Engineer: What surface does the binder cover?

Analyst: A patch of helix, loop and short strand on a putative partitioning-associated protein from Gammaproteobacteria. The structures and binding effects discussed here are all inferred by computation, and none is measured.

Engineer: The binder is a nanobody of 122 residues, numbered sequentially along its chain rather than by an antibody scheme.

The target sequence is: MITDIDSIGIVTPVAFKEMLATGNVESASIQVSEKGLIIVLQLGASTRILGRSRGGARCFHSVDGAASVLLQHGIYQFNVDVEGWLPRTLTRNKGRSLLGKASDDL

The starting nanobody is: DVQLVESGGGSVQAGGSLRLSCAASGRTDSISIMAWFRQAPGKEREFVVAIFFRIGSTSYADSVKGRFTISVDNAKDTVYLQMNSLKPEDTAVYYCAARDIRRSRANRYDYWGLGTQVTVSS

Computed backbone of the complex, before any changes:
């Protein structure tokens, strides 16, 4: 779990796309921080967190959300380290199954 | 499998324009990124421009920003590179490359064309 995301450098979405297009992203992972799930990128010898255009780390509420961003950028293989994270589907009681929302619409 | 075929290369005087085409064929529905690279004699291959289909954005090398424009015709599975204000340093073989969302690792392109020569004389 990353407990001080401000101490790790941020890469902007524009810079990330440039590094990716030139073959300079060595790997990617989805990890837990004190502010939510984050995308951690290995950019040559540097480790960086994917940021927002307006600044700061981009944080996600779900693995699926973070993974979708990676897939949209053509990153097909990445690690997921969710030690210390409790997803909403395991803590949220909607009176439904753990497999998600029951289909009340039926 | 995807095949990429470049066309539109040729010779032009400095300040001129050329338009390159890259026609993709085969199983193209999983292509996430198409890009242009170039290689001048005695130099390493260098990045020119990429288009990210899934997010609808582009990334240009600084050396070509404002002069080169990438575009796509989805009906023909073809990507174009409009090259304006050409300079002698743009002389190179231009290669089209593509990433397959189901095969790609973060640092490579899965498919490459054979290239098309662009020569810019002063």
């Amino acid at each position: 779990m990353i407990t001080d995301i401000d101490s790790i450098g941020i890469v902007t979405p524009v810079a990330f796309k440039e590094m990716l297009a030139t073959g300079n992203v060595e790997s990617a992972s989805i990890q837990v921080s004190e502010k939510g799930l984050i995308i951690v990128l290995q950019l040559g010898a540097s480790t960086r967190i994917l940021g927002r255009s307006r600044g700061g780390a981009r944080c996600f509420h779900s693995v699926d959300g973070a993974a979708s961003v990676l897939l949209q950028h053509g990153i097909y293989q990445f690690n997921v380290d969710v030690e210390g994270w409790l997803p909403r589907t395991l803590t949220r009681n909607k009176g439904r199954s753990l497999l998600g929302k029951a289909s009340d619409d039926l | 499998d995807v095949q990429l075929v470049e066309s539109g290369g040729g010779s032009v005087q400095a300040g001129g324009s050329l338009r390159l085409s890259c026609a993709a064929s085969g199983r193209t529905d999983s292509i996430s990124i198409m890009a242009w690279f170039r290689q001048a004699p005695g130099k390493e291959r260098e990045f020119v421009v990429a288009i990210f289909f899934r997010i609808g954005s582009t990334s240009y090398a600084d050396s070509v920003k404002g002069r080169f424009t990438i575009s796509v015709d989805n009906a023909k599975d073809t990507v174009y590179l409009q090259m304006n204000s050409l300079k002698p340093e743009d002389t190179a073989v231009y290669y089209c490359a593509a990433r397959d969302i189901r095969r790609s690792r973060a640092n490579r392109y899965d498919y490459w064309g054979l290239g098309t020569q662009v020569t810019v004389s002063s």

Each mutant is compared with the parent, the best design so far. What does R54T do in CDR2?

Analyst: It ranks worse, so Arg54 stays. A long, positive side chain becomes short and neutral, but neither the starting design nor the mutant has a reliable placement on the target, so contacts cannot explain the result.

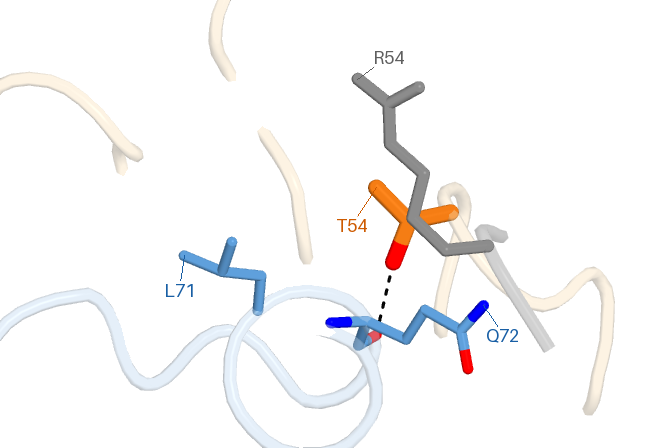
Close-up of R54T with target Leu71 and Gln72, showing the old side chain in gray, the new one in orange and target residues in blue. Here and below, any dashes link polar atoms that lie close in one sampled model; the discussion ignores those that don't recur across predictions.

Engineer: What about R105T/Y109K in CDR3?

Analyst: The pair is predicted to weaken binding and is dropped. It moves a positive charge along the loop and removes an aromatic ring. The pose remains uncertain, and the effects of the edits cannot be separated.

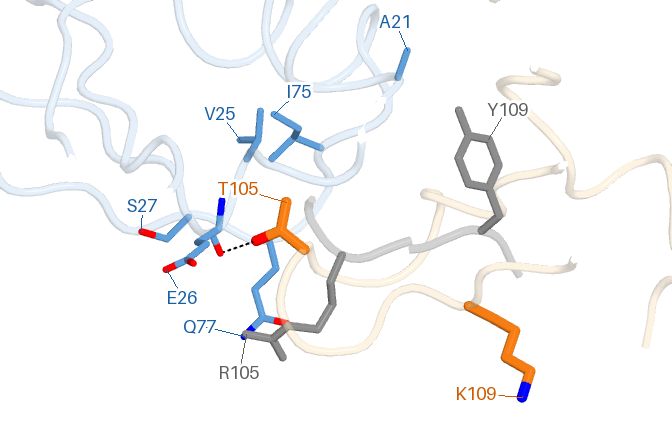
R105T/Y109K, shown with target Ala21, Val25, Glu26, Ser27, Ile75 and Gln77.

Engineer: And R102D/S104T, in the same loop?

Analyst: This also ranks worse, leaving the starting design as parent. One edit reverses a charge and the other adds a methyl group, with no dependable interface to interpret before or after.

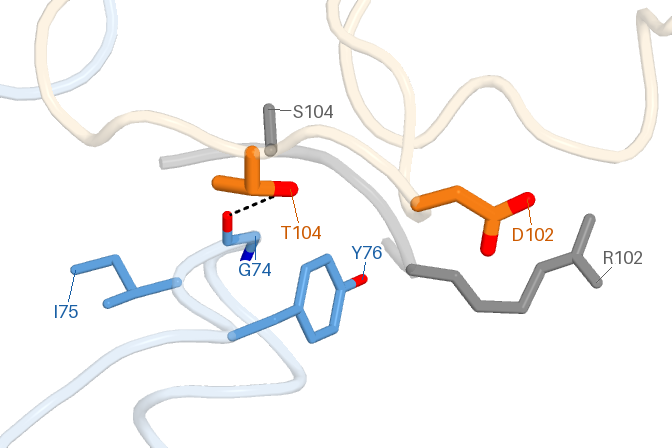
R102D/S104T, shown with target Gly74, Ile75 and Tyr76.

Engineer: How does A106L fare in CDR3?

Analyst: It ranks better and becomes the parent. A credible pose now emerges, with Leu106 resting against the target's Val25 and Ile75, both in loops, and Ser27 on the strand. Valine and isoleucine offer a nonpolar surface, and leucine can plausibly cover it where alanine's lone methyl falls short.

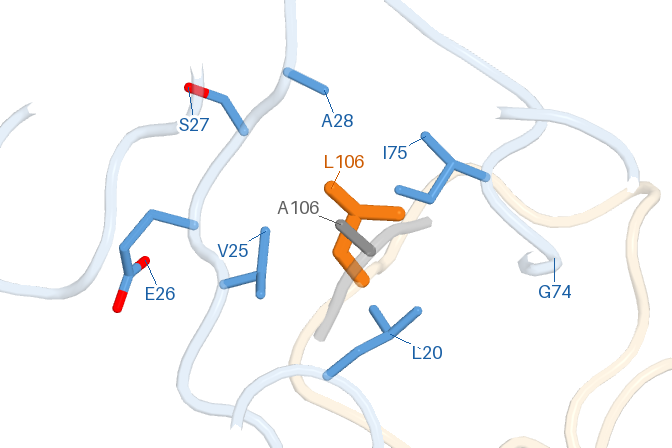
A106L, shown with target residues including Val25, Ser27 and Ile75.

Engineer: What happens with Y109I?

Analyst: Predicted binding weakens sharply, so Tyr109 is kept. In the parent, this CDR3 tyrosine lies against Ala21 on a target helix and hydrogen-bonds to its backbone. The mutant has no trustworthy pose. Isoleucine is hydrophobic, but it has neither a flat ring nor a polar group, and either loss could matter.

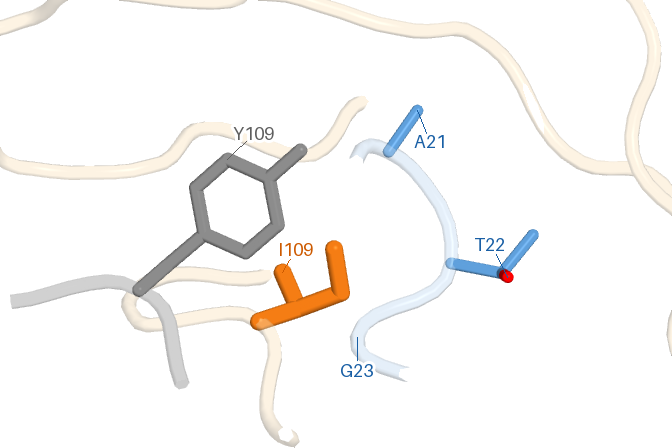
Y109I, shown with target Ala21, Thr22 and Gly23.

Engineer: What does S59K do in CDR2?

Analyst: It ranks far worse and is discarded. Ser59 sits against the target's Glu18, and with lysine the binder's placement becomes uncertain. A salt bridge might seem attractive, but the target's Lys17 is next door. Crowding or charge repulsion could outweigh any attraction to the glutamate.

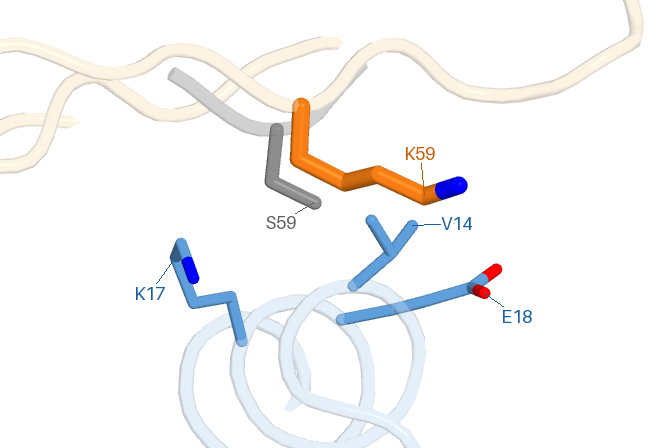
S59K, shown with target Val14, Lys17 and Glu18.

Engineer: How about A50S/F52N/S57I/Y109W?

Analyst: The combination is predicted to weaken binding greatly, and the parent stands. In the parent's CDR2, Ala50 grazes the target's Ala21, Phe52 covers Lys17, Leu20 and Ala21, and Ser57 meets Lys17. Tyr109 holds Ala21 from CDR3. All these positions face one helix, and changing them together leaves no convincing pose. Replacing Phe52 with a small polar residue could be costly, but no edit is isolated.

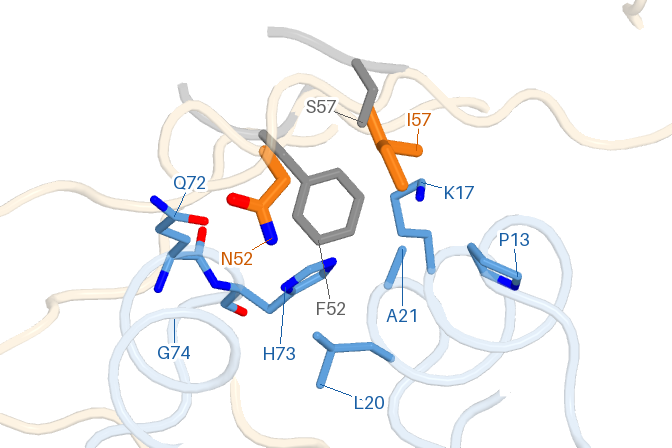
F52N and S57I, with the mutant laid onto the parent's pose, beside target residues including Lys17, Leu20 and Ala21.

Engineer: And R99M/L106A in CDR3?

Analyst: That ranks far worse, so neither edit is kept. Arg99 hydrogen-bonds to the backbone of the target's Leu20, which methionine's side chain cannot do in the same way, and Ala106 gives up the leucine that covers Val25, Ser27 and Ile75. The pose is again unresolved. This fits the earlier gain from leucine, though it leaves Arg99's own contribution unknown.

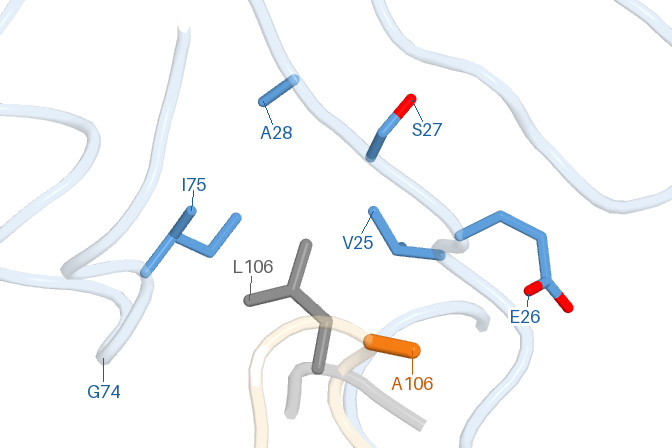
L106A, shown with target residues including Val25, Ser27 and Ile75.

Engineer: What comes of N107Q?

Analyst: This CDR3 edit is predicted to strengthen binding substantially, and it is carried forward. Asn107 touches the target's Gly23, while Gln107 keeps that contact and reaches Glu26 on the strand. The extra methylene seems to give the same amide a more useful reach. The gain comes even though the binder's Ile55 loses contact with Lys17, and Leu106 with Ser27.

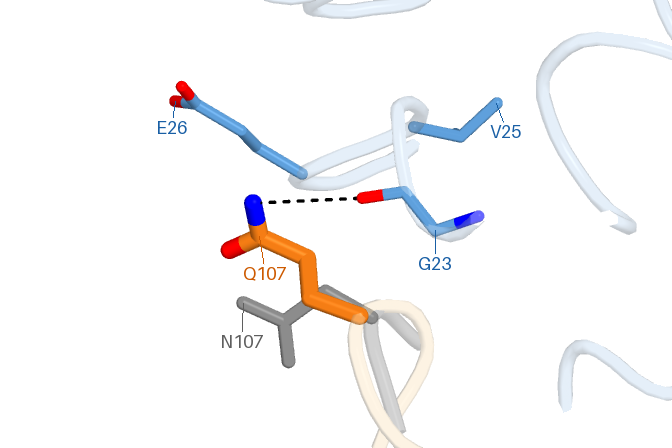
N107Q, shown with target Gly23, Val25 and Glu26.

Engineer: What about F52L/S104K?

Analyst: The mutant ranks far worse and is set aside. In the parent, Phe52 spreads over the target's Lys17, Leu20 and Ala21, while Ser104 only brushes Tyr76 and Gln77. No reliable pose survives the edits. Leucine may cover the helix less well than a ring, but the added lysine could also be responsible.

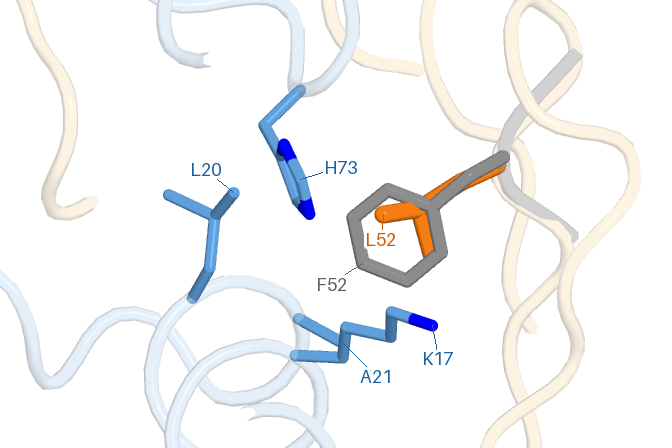
F52L, shown with target Lys17, Leu20, Ala21 and His73.

Engineer: How does S32G/I33L/S57R/Y109I compare?

Analyst: Modelled binding is much weaker, and the parent is unchanged. Its CDR1 is peripheral, with Ser32 skimming the target's Gly74 and Ile33 skimming Leu20 and His73. Ser57 contacts Lys17, where arginine could bring like charges together, and Tyr109 bonds to Ala21. The mutant cannot be placed with confidence. Y109I is already damaging alone, so this says little about the other edits.

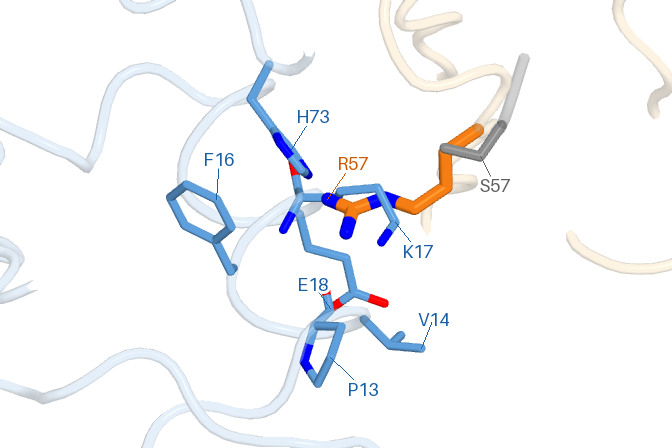
S57R, with the mutant laid onto the parent's pose, beside target residues including Lys17 and Glu18.

Engineer: What does I101V/S104D do in CDR3?

Analyst: It ranks better and takes over as parent. Ile101 contacts the target's Tyr76, and the smaller Val101 keeps that contact while adding Gly74. Asp104 settles against Gln77, which serine only brushes. Valine may let CDR3 sit closer to this target loop, and aspartate is a reasonable neighbor for a glutamine amide, although no hydrogen bond is evident. The credit belongs to the pair.

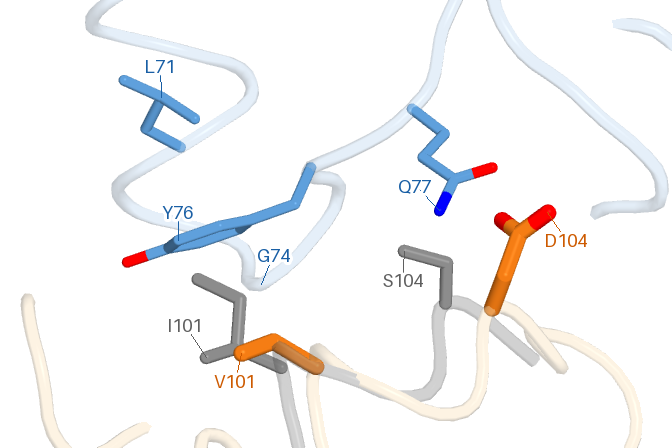
I101V/S104D, shown with target Leu71, Gly74, Tyr76 and Gln77.

Engineer: And S32A/R108K?

Analyst: Its rank is about the same, so the parent is retained. Binder position 32 just grazes the target's Gly74 as either serine or alanine. Position 108 in CDR3 stays positive and makes no lasting target contact either way. Mild changes at the margins seem to matter little here.

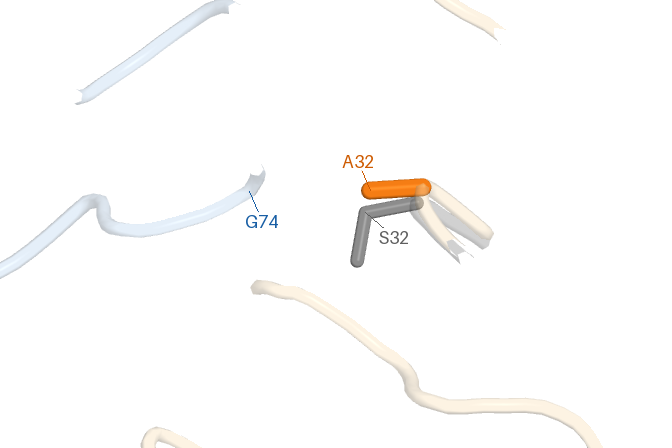
S32A, shown with target Gly74.

Engineer: What happens with S32A/F53L/I55L/R103K?

Analyst: Binding is predicted to strengthen, and this becomes the parent. Ala32 still only skims the target's Gly74, and binder positions 53 and 103 have no persistent contact before or after. In this mutant's parent, Ile55 touches Lys17, Gln72 and His73. Leu55 lets go of Lys17 but keeps the others, and the binder's Phe52 gains contact with His73. CDR2 may fit better against that helical stretch, but no single edit can be credited.

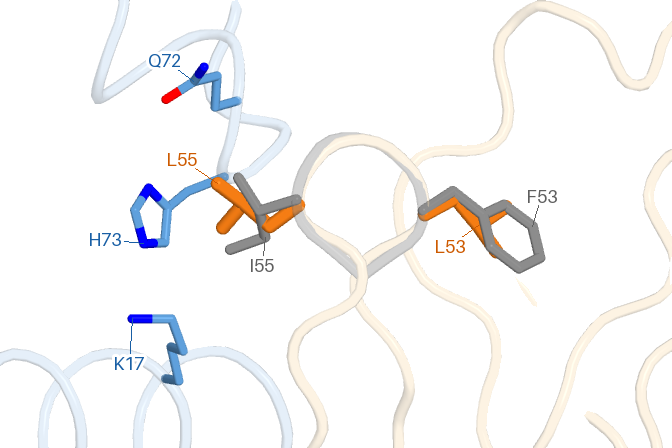
F53L and I55L, shown with target Lys17, Gln72 and His73.

Engineer: How does L106P fare?

Analyst: It ranks far worse, so leucine stays. Leu106 covers the target's Val25 and Ile75, whereas proline leaves both and only grazes Glu26. The neighboring Gln107 also loses a hydrogen bond that it makes in the parent, to the backbone of the target's Gly23. Like alanine, proline probably lacks the reach for this nonpolar patch, and its rigid ring may distort CDR3.

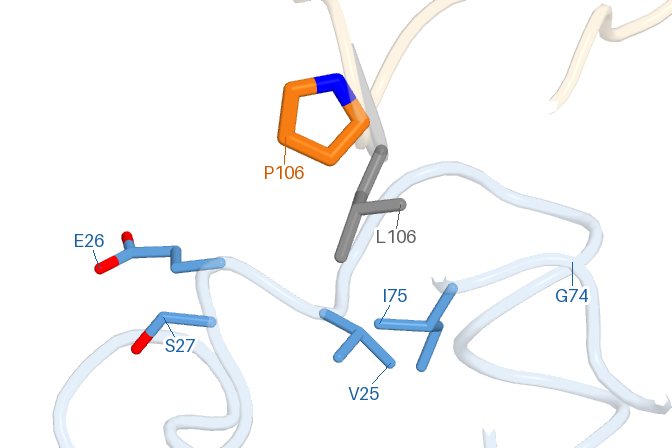
L106P, shown with target Val25, Glu26, Ser27, Gly74 and Ile75.

Engineer: What about Y109W alone?

Analyst: A large loss of binding is predicted, and Tyr109 remains. Tryptophan keeps both the packing against the target's Ala21 and the hydrogen bond to its backbone, so the local contacts do not explain the drop. Elsewhere, the binder's Ser59 loses touch with Glu18, which may mean that the larger ring shifts the nanobody. Together with Y109I, this suggests that tyrosine's particular size and shape matter.

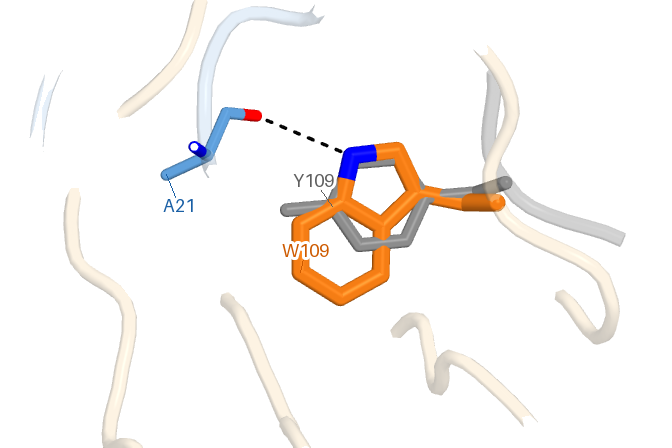
Y109W, shown with target Ala21.

Engineer: And I33R/Q107K?

Analyst: It ranks far worse and is not adopted. Ile33 only brushes the target's His73, but Gln107 lies along Gly23, Val25 and Glu26 and hydrogen-bonds to the Gly23 backbone. The mutant has no dependable pose. Losing that amide is a plausible cause, though a bulky arginine in CDR1 could also interfere.

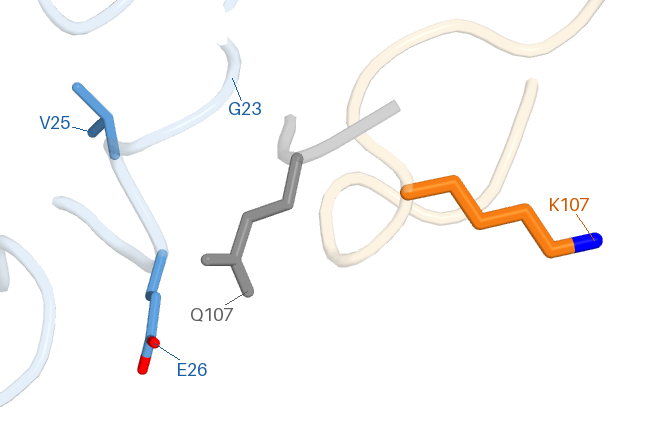
Q107K, shown with target Gly23, Val25 and Glu26.

Engineer: Which design is best overall?

Analyst: The one carrying S32A/F53L/I55L/I101V/R103K/S104D/A106L/N107Q. It ranks far better than the start and has a confidently predicted interface.

Its sequence is: DVQLVESGGGSVQAGGSLRLSCAASGRTDSIAIMAWFRQAPGKEREFVVAIFLRLGSTSYADSVKGRFTISVDNAKDTVYLQMNSLKPEDTAVYYCAARDVRKDRLQRYDYWGLGTQVTVSS

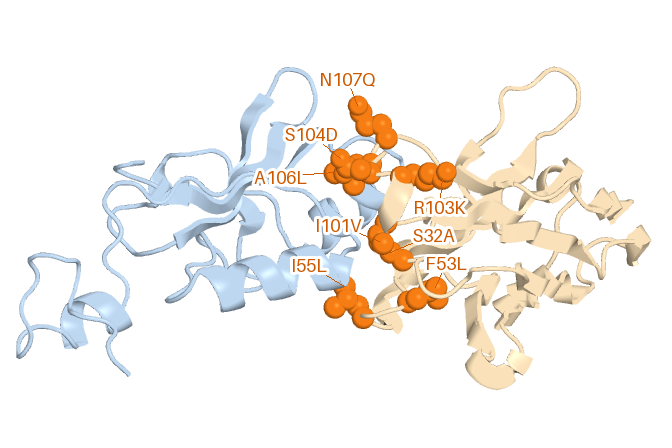
The whole final complex, with the target in pale blue, the binder in pale orange and side chains that differ from the start as orange spheres.

Engineer: So what does this target want from a binder?

Analyst: The predictions favor a leucine-sized hydrophobic side chain at binder position 106, over the target's Val25 and Ile75, and a glutamine at 107, whose amide can reach along Gly23 to Glu26. They favor tyrosine at 109, against Ala21, and the compact Ser59 beside Glu18. Single edits support each of these choices.

Other preferences rest on combined edits or contacts alone. On the target helix, the binder's Phe52 supplies an aromatic face for Lys17, Leu20 and Ala21, framework Phe47 covers Ala21 and Thr22, the small Ser57 meets Lys17, and Arg99 hydrogen-bonds to the Leu20 backbone. The binder's Arg54 and Leu55 lie against Gln72, with Leu55 and Phe52 also touching His73. Along the following target loop, the small hydrophobic Val101 meets Gly74 and Tyr76, and the short polar Asp104 meets Gln77.

The predictions disfavor alanine or proline at binder position 106, isoleucine or tryptophan at 109, and lysine at 59. They also give no support to adding positive charge just because a target glutamate is near. This surface appears to favor close nonpolar packing and hydrogen bonds to its backbone.